A helical minibinder against a DUF3164 family protein

The starting design is a 78-residue minibinder that lays its first and third helices against a largely helical surface of the target, a DUF3164 family protein from Spirosomataceae. None of these binders was made or assayed; all structures and binding effects are computed.

Target sequence: MEALYAERQNAKRKQAEEKRDSYESLRHQVVTDSVKYAVDMYETMKTAHGNIMSNMLGFRELMNEFGDLPKNSQGGFSILNKEGNLKTILKIRKIGEFDERADLAEQHIRIFLEKEIKASSPDAYDMILALLERKKGKLEYSRVMTILQYESRFTDQDWKKGCELLKESFRVIDSKYYLEFEQRDENGVWQRIDLNFASFQYKTSSVA

Starting design: MDDDDDDDDDDDDDEDAMLEFLLLFIIALAEARKNGRPPSLEDAESALREARETNPDIDDEIFEKFMQIFREVIEARR

Folding the sequences together gives this model.
Amino acid sequence: MEALYAERQNAKRKQAEEKRDSYESLRHQVVTDSVKYAVDMYETMKTAHGNIMSNMLGFRELMNEFGDLPKNSQGGFSILNKEGNLKTILKIRKIGEFDERADLAEQHIRIFLEKEIKASSPDAYDMILALLERKKGKLEYSRVMTILQYESRFTDQDWKKGCELLKESFRVIDSKYYLEFEQRDENGVWQRIDLNFASFQYKTSSVA
Amino acid sequence: MDDDDDDDDDDDDDEDAMLEFLLLFIIALAEARKNGRPPSLEDAESALREARETNPDIDDEIFEKFMQIFREVIEARR
């Protein structure tokens, strides 16, 4: 009786150990396999990115020779295939810094906007001020260039002084390059090809 | 589909287009005042057309939001 009970207890203990070992082995394999997929994809994407960037920058030189580059793109552009259903986009974002004169420039531009629009549309005034707000403590180069594109359209002295101070206070410190890809769906609507794992949706309807 | 931090770059293009539309509308209002006429919906529509021409890749939904605000501005000034 006592020896038979001891054999049953040893068998249960060994079975529990085997289940634990199988669990830990599966955990190891799940992690190892998933990271291997991610590493292989990363290297493939890195190579593709380099090749596409090289080809896009090379084609940009050809577009420049034809005078086809967009005016206000900061050197970015997009191109279509022959059928017009595939698009490759190169975006360039210049990053700038401002010296202490930028605060004075903003004050002058705000005075101008108060004169021109605040009384008639407080909502539009607030929206323009929000668009002028420094992103992460820095104004975007593209925002400054948009303002300066219209420098000559107004003769107001605060506008002119604000634009002058913006030009004097601002300098480009960096550039970032972005590749984007789009294709038309069956309805002719442009669809972004998102290369981020966060963009994929796992279908769980049978679980819920 | 969910977008991540890369949408900040698309948002910057959208925000640039919005600022351009607002500036073009302010220009139209200034011209109406200079010419001694009340602003009209045509002023907003002209600004919209010019902003779309310079921003052909921007979604029309972005512009339609602002167009509604400008319609309200024009109606309030009558």

Residues numbered above 78 belong to the target, and all mutations are in the binder. Along helix 1, M18, L19, L22 and I26 cover a nonpolar stretch that includes target residues I117, I128, L131 and F154, while E20, L24 and I27 gather around Y150. The acidic beginning of this helix forms salt bridges with K91, R93, K135, R143 and R192. From helix 3, F66 and I69 rest on M127, and V73 on S121. Each mutant is made from, and compared with, the best design so far, called the incumbent.

1. D13E+D16F is expected to be a weaker binder, and the starting design stays. D13 had paired with K91 and R93, and D16 with R143, besides hydrogen-bonding to S142. The mutant cannot be placed reliably. A bulky ring may fit poorly at position 16, but its effect cannot be separated from that of D13E.

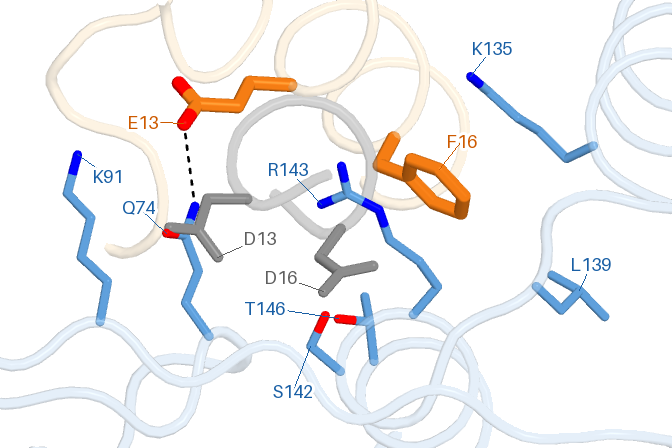
D13E and D16F, with old side chains in gray, new ones in orange, and target residues including K91, S142 and R143 in blue. Only one of the repeated predictions is pictured each time, with dashes for its possible hydrogen bonds; some don't hold up in repeat predictions, and the text doesn't count them.

2. I26L+V73I is predicted to be beneficial and becomes the incumbent. L26 keeps F154 but gives up I117, which the larger I73 now reaches along with S120 and S121. Elsewhere, L19 gains I147 and L23 gains W159. Fuller nonpolar packing probably explains the improvement, though neither mutation can be credited alone.

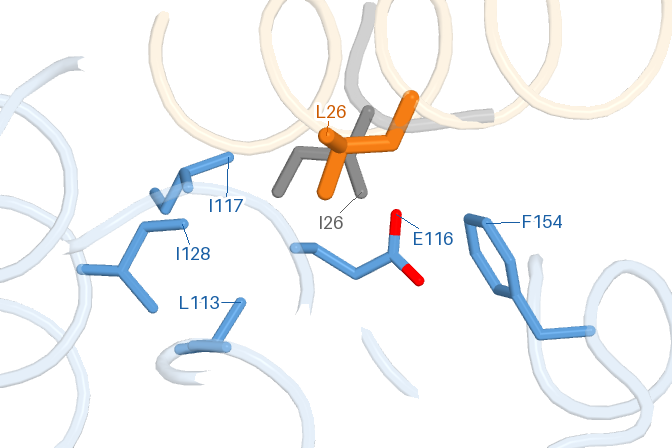
I26L among target residues L113, I117, I128 and F154.

3. D2Y+D6P+D7E+D16I is expected to be a stronger binder, and all four mutations are carried forward. I16 sacrifices the aspartate's hydrogen bond and salt bridge, yet remains against S142 and R143 and adds L139. In the loop, Y2 finds Y178, P6 grazes the target and E7 stays free. New hydrophobic contact may outweigh the lost polar bonds.

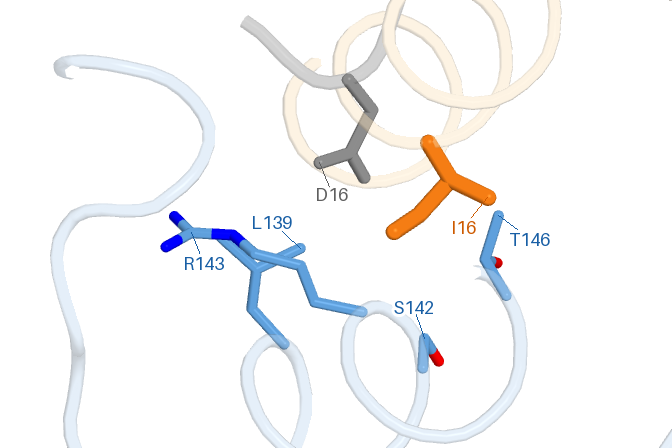
D16I beside target residues L139, S142, R143 and T146.

4. Y2Q+E15W+M18I+R77M is predicted to be neutral and is not kept. The binder shifts: W15 exchanges salt bridges to K135 and R143 for a site among E106, I109, L139 and L166, and I18 adds L132 and K135. Losses plausibly cancel these gains, since Q2 leaves Y178, M77 lacks the hydrogen bond to the E116 backbone, and L19 leaves R143 and T146.

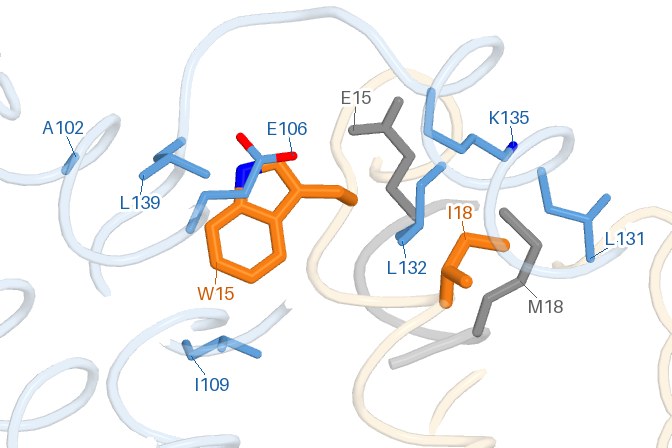
E15W and M18I near target residues E106, I109, L131 and L139, with the old binder overlaid on the new pose.

5. D12M+E20D+L23E is predicted to be strongly deleterious. In the incumbent, D12 touches L139, E20 hydrogen-bonds to Y150, and L23 lies against Y150 and W159. No dependable pose emerges for the mutant. Burying a carboxylate among aromatic rings is a likely cost, and the shorter D20 may also fall short of Y150.

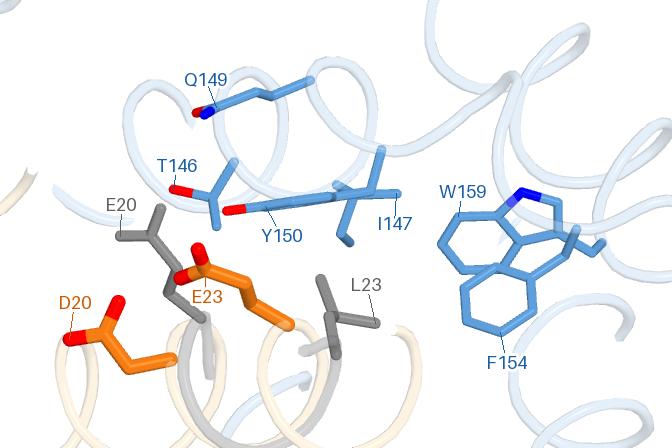
L23E and E20D, laid onto the incumbent's pose, with target residues Y150, F154 and W159.

6. L23V+I73N is expected to be a much weaker binder. V23 retains Y150 but misses W159, while N73 leaves S120 for a hydrogen bond to D123. The binder moves, separating F66 from L131 and I69 from A124. The new contacts apparently cannot repay the packing lost on both helices.

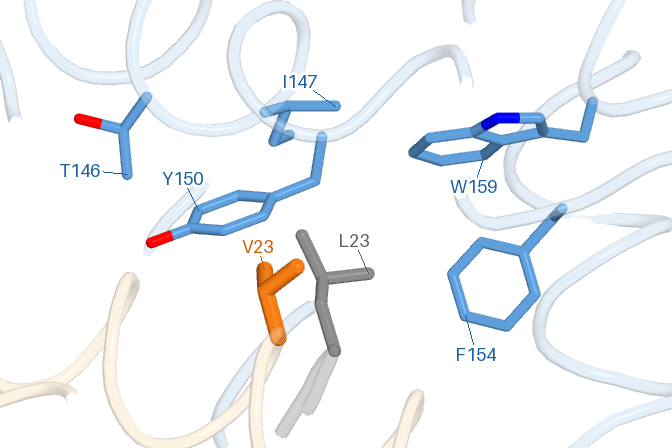
L23V with target residues I147, Y150, F154 and W159.

7. For D5N+L19N, the predicted effect is severely deleterious. D5 had no stable partner, whereas L19 lay against R143 and T146, so suspicion falls on placing a polar amide within the interface. The mutant's position is too uncertain to confirm this.

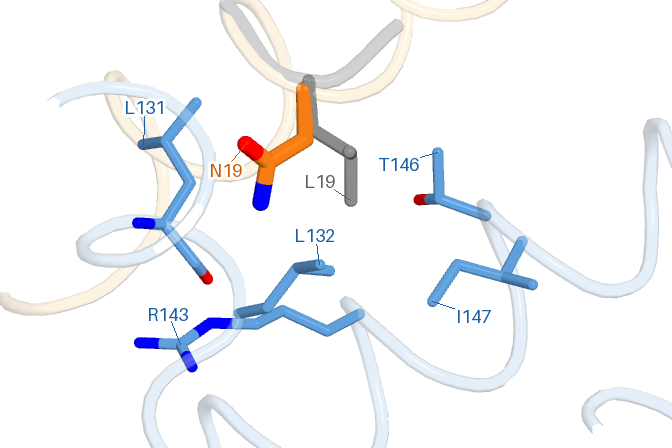
L19N, laid onto the incumbent's pose, near target residues L131, R143 and T146.

8. D9T+R77L is expected to bind about as well as the incumbent, which stays. T9 forfeits salt bridges to R93 and K138. L77 trades the hydrogen bond to the E116 backbone for contact with S120, which I73 loses. These peripheral polar bonds seem to be worth little, perhaps because water competes for them.

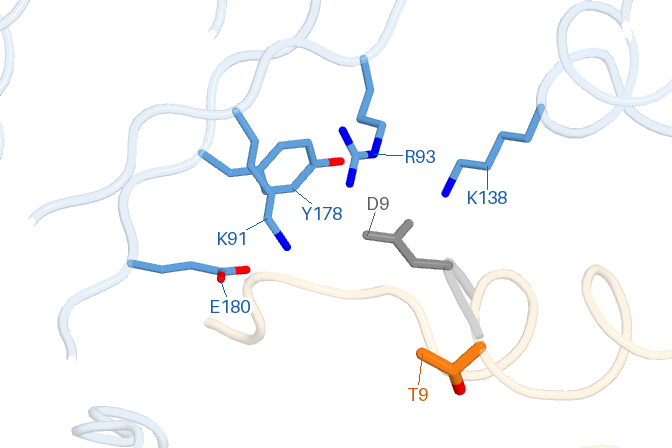
D9T near target residues K91, R93, K138 and Y178.

9. M1S+I27V+E72L is predicted to be beneficial and takes over as incumbent. S1, like the methionine, has no lasting contact; V27 keeps R153 and F154 but releases Y150; and L72 only brushes M127. The gain may be indirect, as helix 3 finds more nonpolar partners, with I69 reaching I128 and I73 moving from S120 to A124.

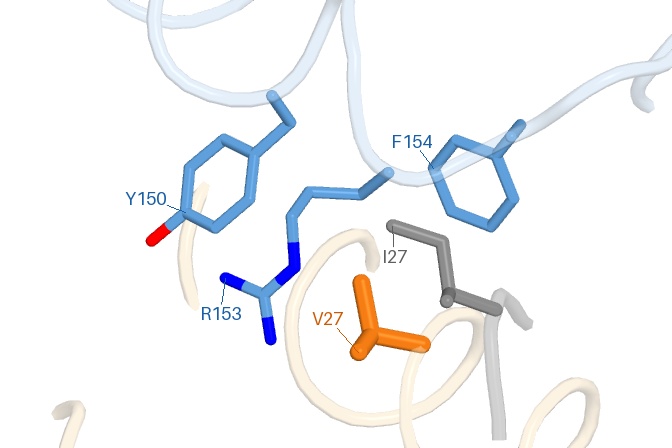
I27V against target residues Y150, R153 and F154.

10. D11E+F66R+I73Q+A76G is expected to be a weaker binder. F66 had covered I128, L131 and L132; in the shifted pose, R66 meets only M127. Q73 hydrogen-bonds to S121 instead of lying against I117 and A124, E11 drops the K135 salt bridge, and G76 is out of contact. L23 also loses W159. Polar side chains probably suit this face of helix 3 poorly.

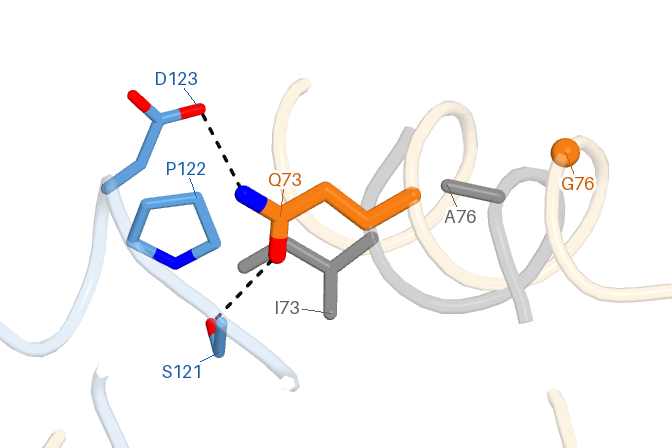
I73Q and A76G by target residues S121, P122 and D123, with the old binder overlaid on the new pose.

11. D4L+D11E+V27Y is predicted to be neutral and is set aside. Y27 meets R153 and F154 just as valine did, suggesting room for a ring but no reward for it. L4 skims L195 and N196, E11 loses the K135 salt bridge, and binder residue E50 replaces E31 as the partner of R153.

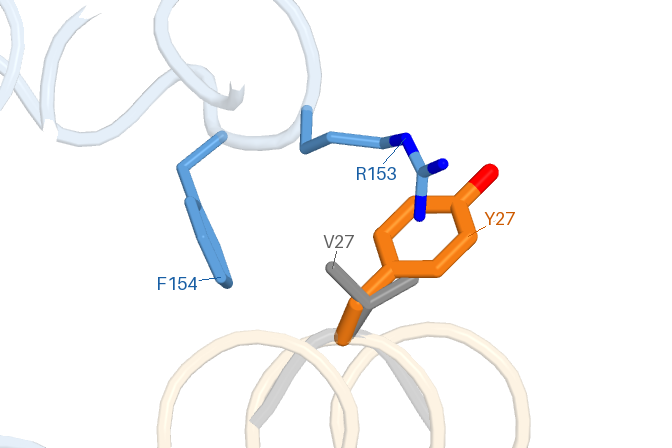
V27Y with target residues R153 and F154, the old binder overlaid on the new pose.

12. D8L+L19A is expected to be a far weaker binder. L8 makes only glancing contact, while A19 abandons T146 and I147 for L131. As the binder shifts, L23 parts from W159, and F66 from I128 and L131. In this setting, shrinking residue 19 appears to unsettle packing well beyond its own site.

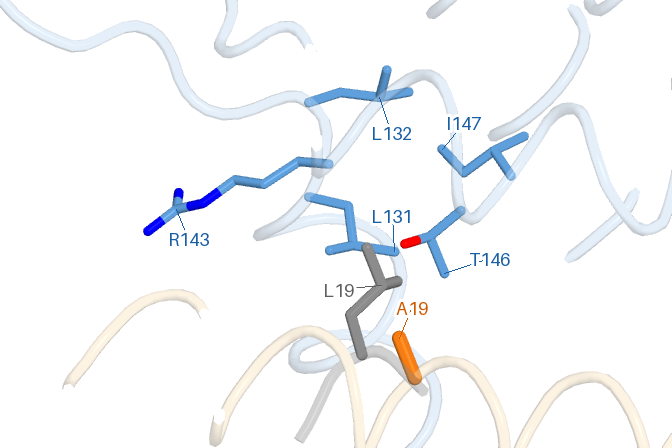
L19A among target residues L131, R143, T146 and I147.

13. E7M+M18F+L22I+L23P is predicted to be highly deleterious. L22 had rested on I128, and L23 on T146, Y150 and W159; the mutant has no trustworthy placement. Proline is the leading suspect, since it lacks the backbone NH needed in mid-helix, although the other mutations may contribute.

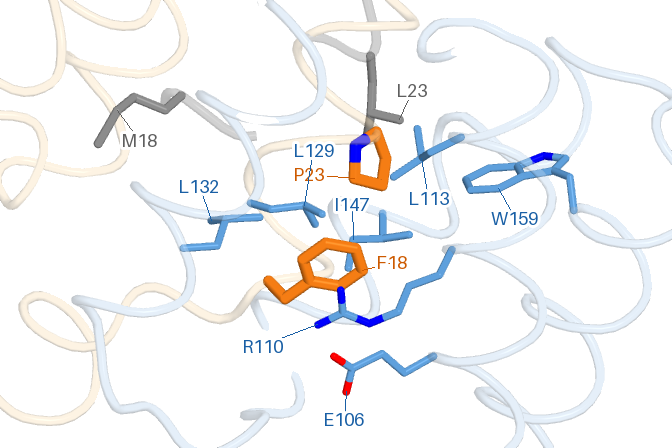
L23P and M18F with target residues L113, L132, I147 and W159.

14. D3E+E15R+L19K is expected to give a much weaker binder. E15 had paired with R143, L19 had met T146 and I147, and D3 was free. With no reliable pose, the explanation rests on chemistry: the new positive charges would approach R143, and lysine would be costly to bury.

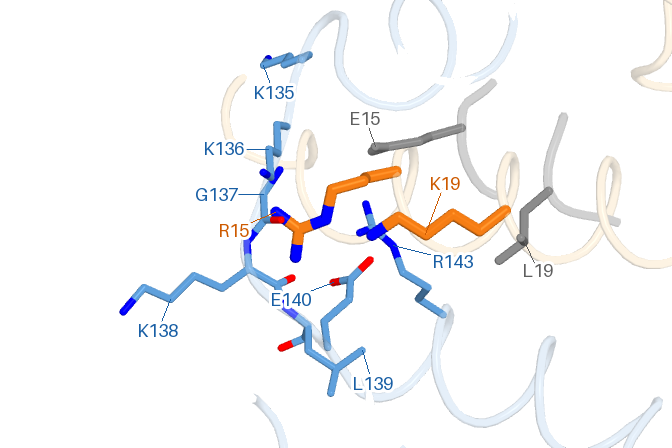
E15R and L19K, laid onto the incumbent's pose, near target residues K135, E140 and R143.

15. D3G+L23G+L24T+F70M is predicted to be strongly deleterious. G23 only grazes Y150 and F154, where leucine had filled the space by T146, Y150 and W159. T24 gains a hydrogen bond to Y150 as E20 loses its side-chain hold there, and neither G3 nor M70 engages the target. An emptied pocket and a less stable helix are plausible causes.

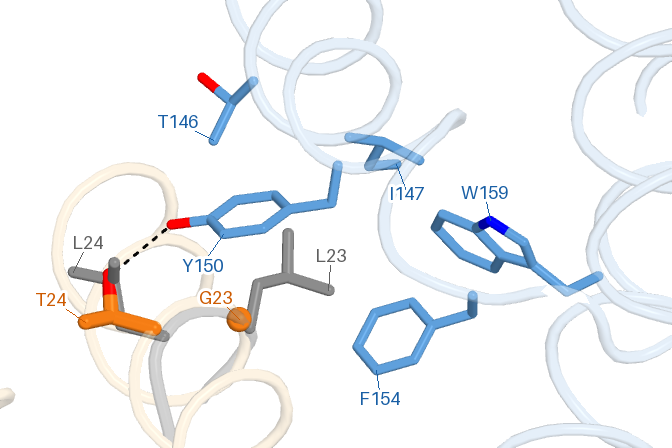
L23G and L24T beside target residues T146, Y150, F154 and W159.

16. D9S+K65E leaves predicted binding essentially unchanged, and the incumbent stands. S9 acquires a hydrogen bond to R93, and E65 adds a salt bridge to R134 while staying against L131. E31, however, loses R153. As in mutant 8, rearranging polar contacts at the rim seems to matter little.

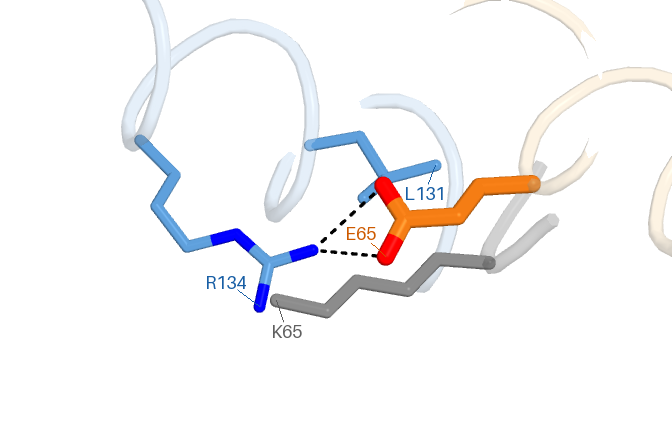
K65E beside target residues L131 and R134.

17. L19A+F66A is expected to be a stronger binder and becomes the incumbent. A19 moves from T146 and I147 to L131, and A66 relinquishes the phenylalanine's contacts. The binder resettles, bringing I16 onto L131 and T146 and pairing D12 with R143. Mutant 12 also carried L19A on this incumbent, but there L23 lost W159, which it now retains. Removing both large side chains may permit a fit that F66 obstructs, although F66A was never tried alone and mutant 12 included D8L.

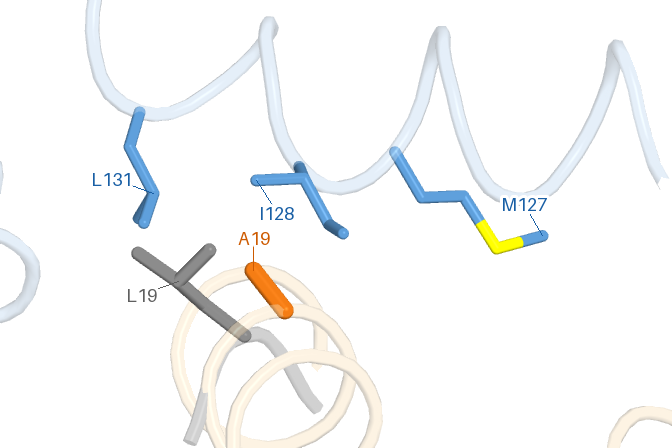
L19A near target residues M127, I128 and L131, with the old binder overlaid on the new pose.

18. E50D+A76E is predicted to be deleterious. The shorter D50 on helix 2 loses its salt bridge to R153, which E31 takes up, and E76 touches S120 as alanine did. These local changes explain little; the accompanying separation of L23 from W159 may matter more.

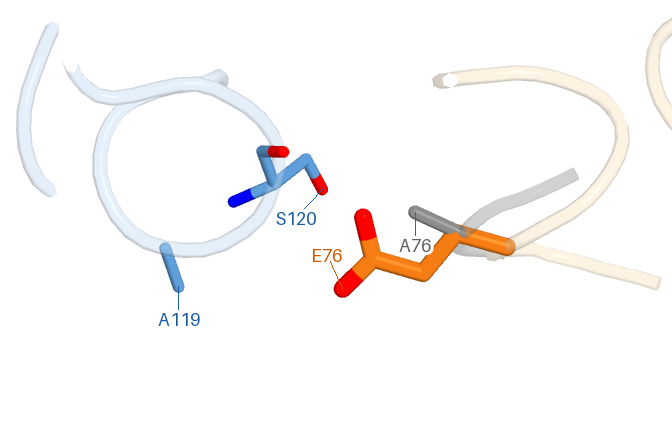
A76E by target residues A119 and S120, with the old binder overlaid on the new pose.

The best design is mutant 17, which carries M1S+D2Y+D6P+D7E+D16I+L19A+I26L+I27V+F66A+E72L+V73I. Its interface is modelled with confidence, and it is expected to be a far stronger binder than the starting design.

Final design: SYDDDPEDDDDDDDEIAMAEFLLLFLVALAEARKNGRPPSLEDAESALREARETNPDIDDEIFEKAMQIFRLIIEARR

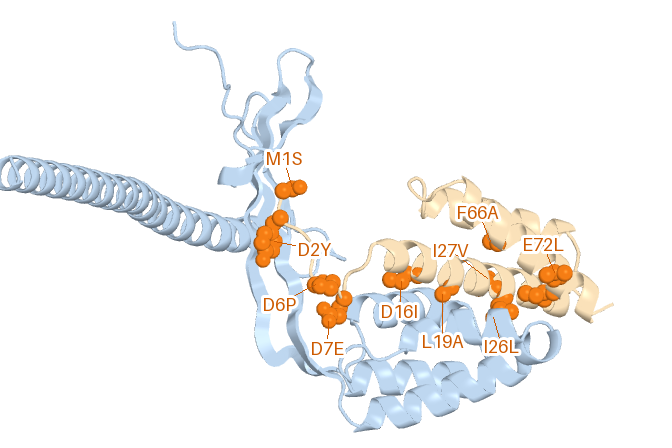
The final complex, with the target in pale blue, the binder in pale orange, and side chains that differ from the start as orange spheres.

Against this target, the predictions favor an aliphatic face centered on binder L23, which lies among I128, Y150 and W159. Every mutant that replaces this leucine or parts it from W159 fares worse, though always with several mutations present. Around it, L22 covers A124, M127 and I128; L26 and V27 meet F154; and E20 and L24 hold Y150. I16 spans L131, R143 and T146, while helix 3 supplies I69 against M127 and I73 against I117. Size at positions 19 and 66 appears coupled, with alanine at 19 favored only alongside alanine at 66.

At the edges, the favored design matches charges, with D12 and E15 facing R143, E50 facing R153, and R33 facing E116, although extra polar bonds at the rim bring no evident gain. The predictions argue against charged, smaller or helix-breaking residues at 23, polar or positive residues at 19, and, more tentatively, polar residues at 66 and 73 or an aromatic ring at 16.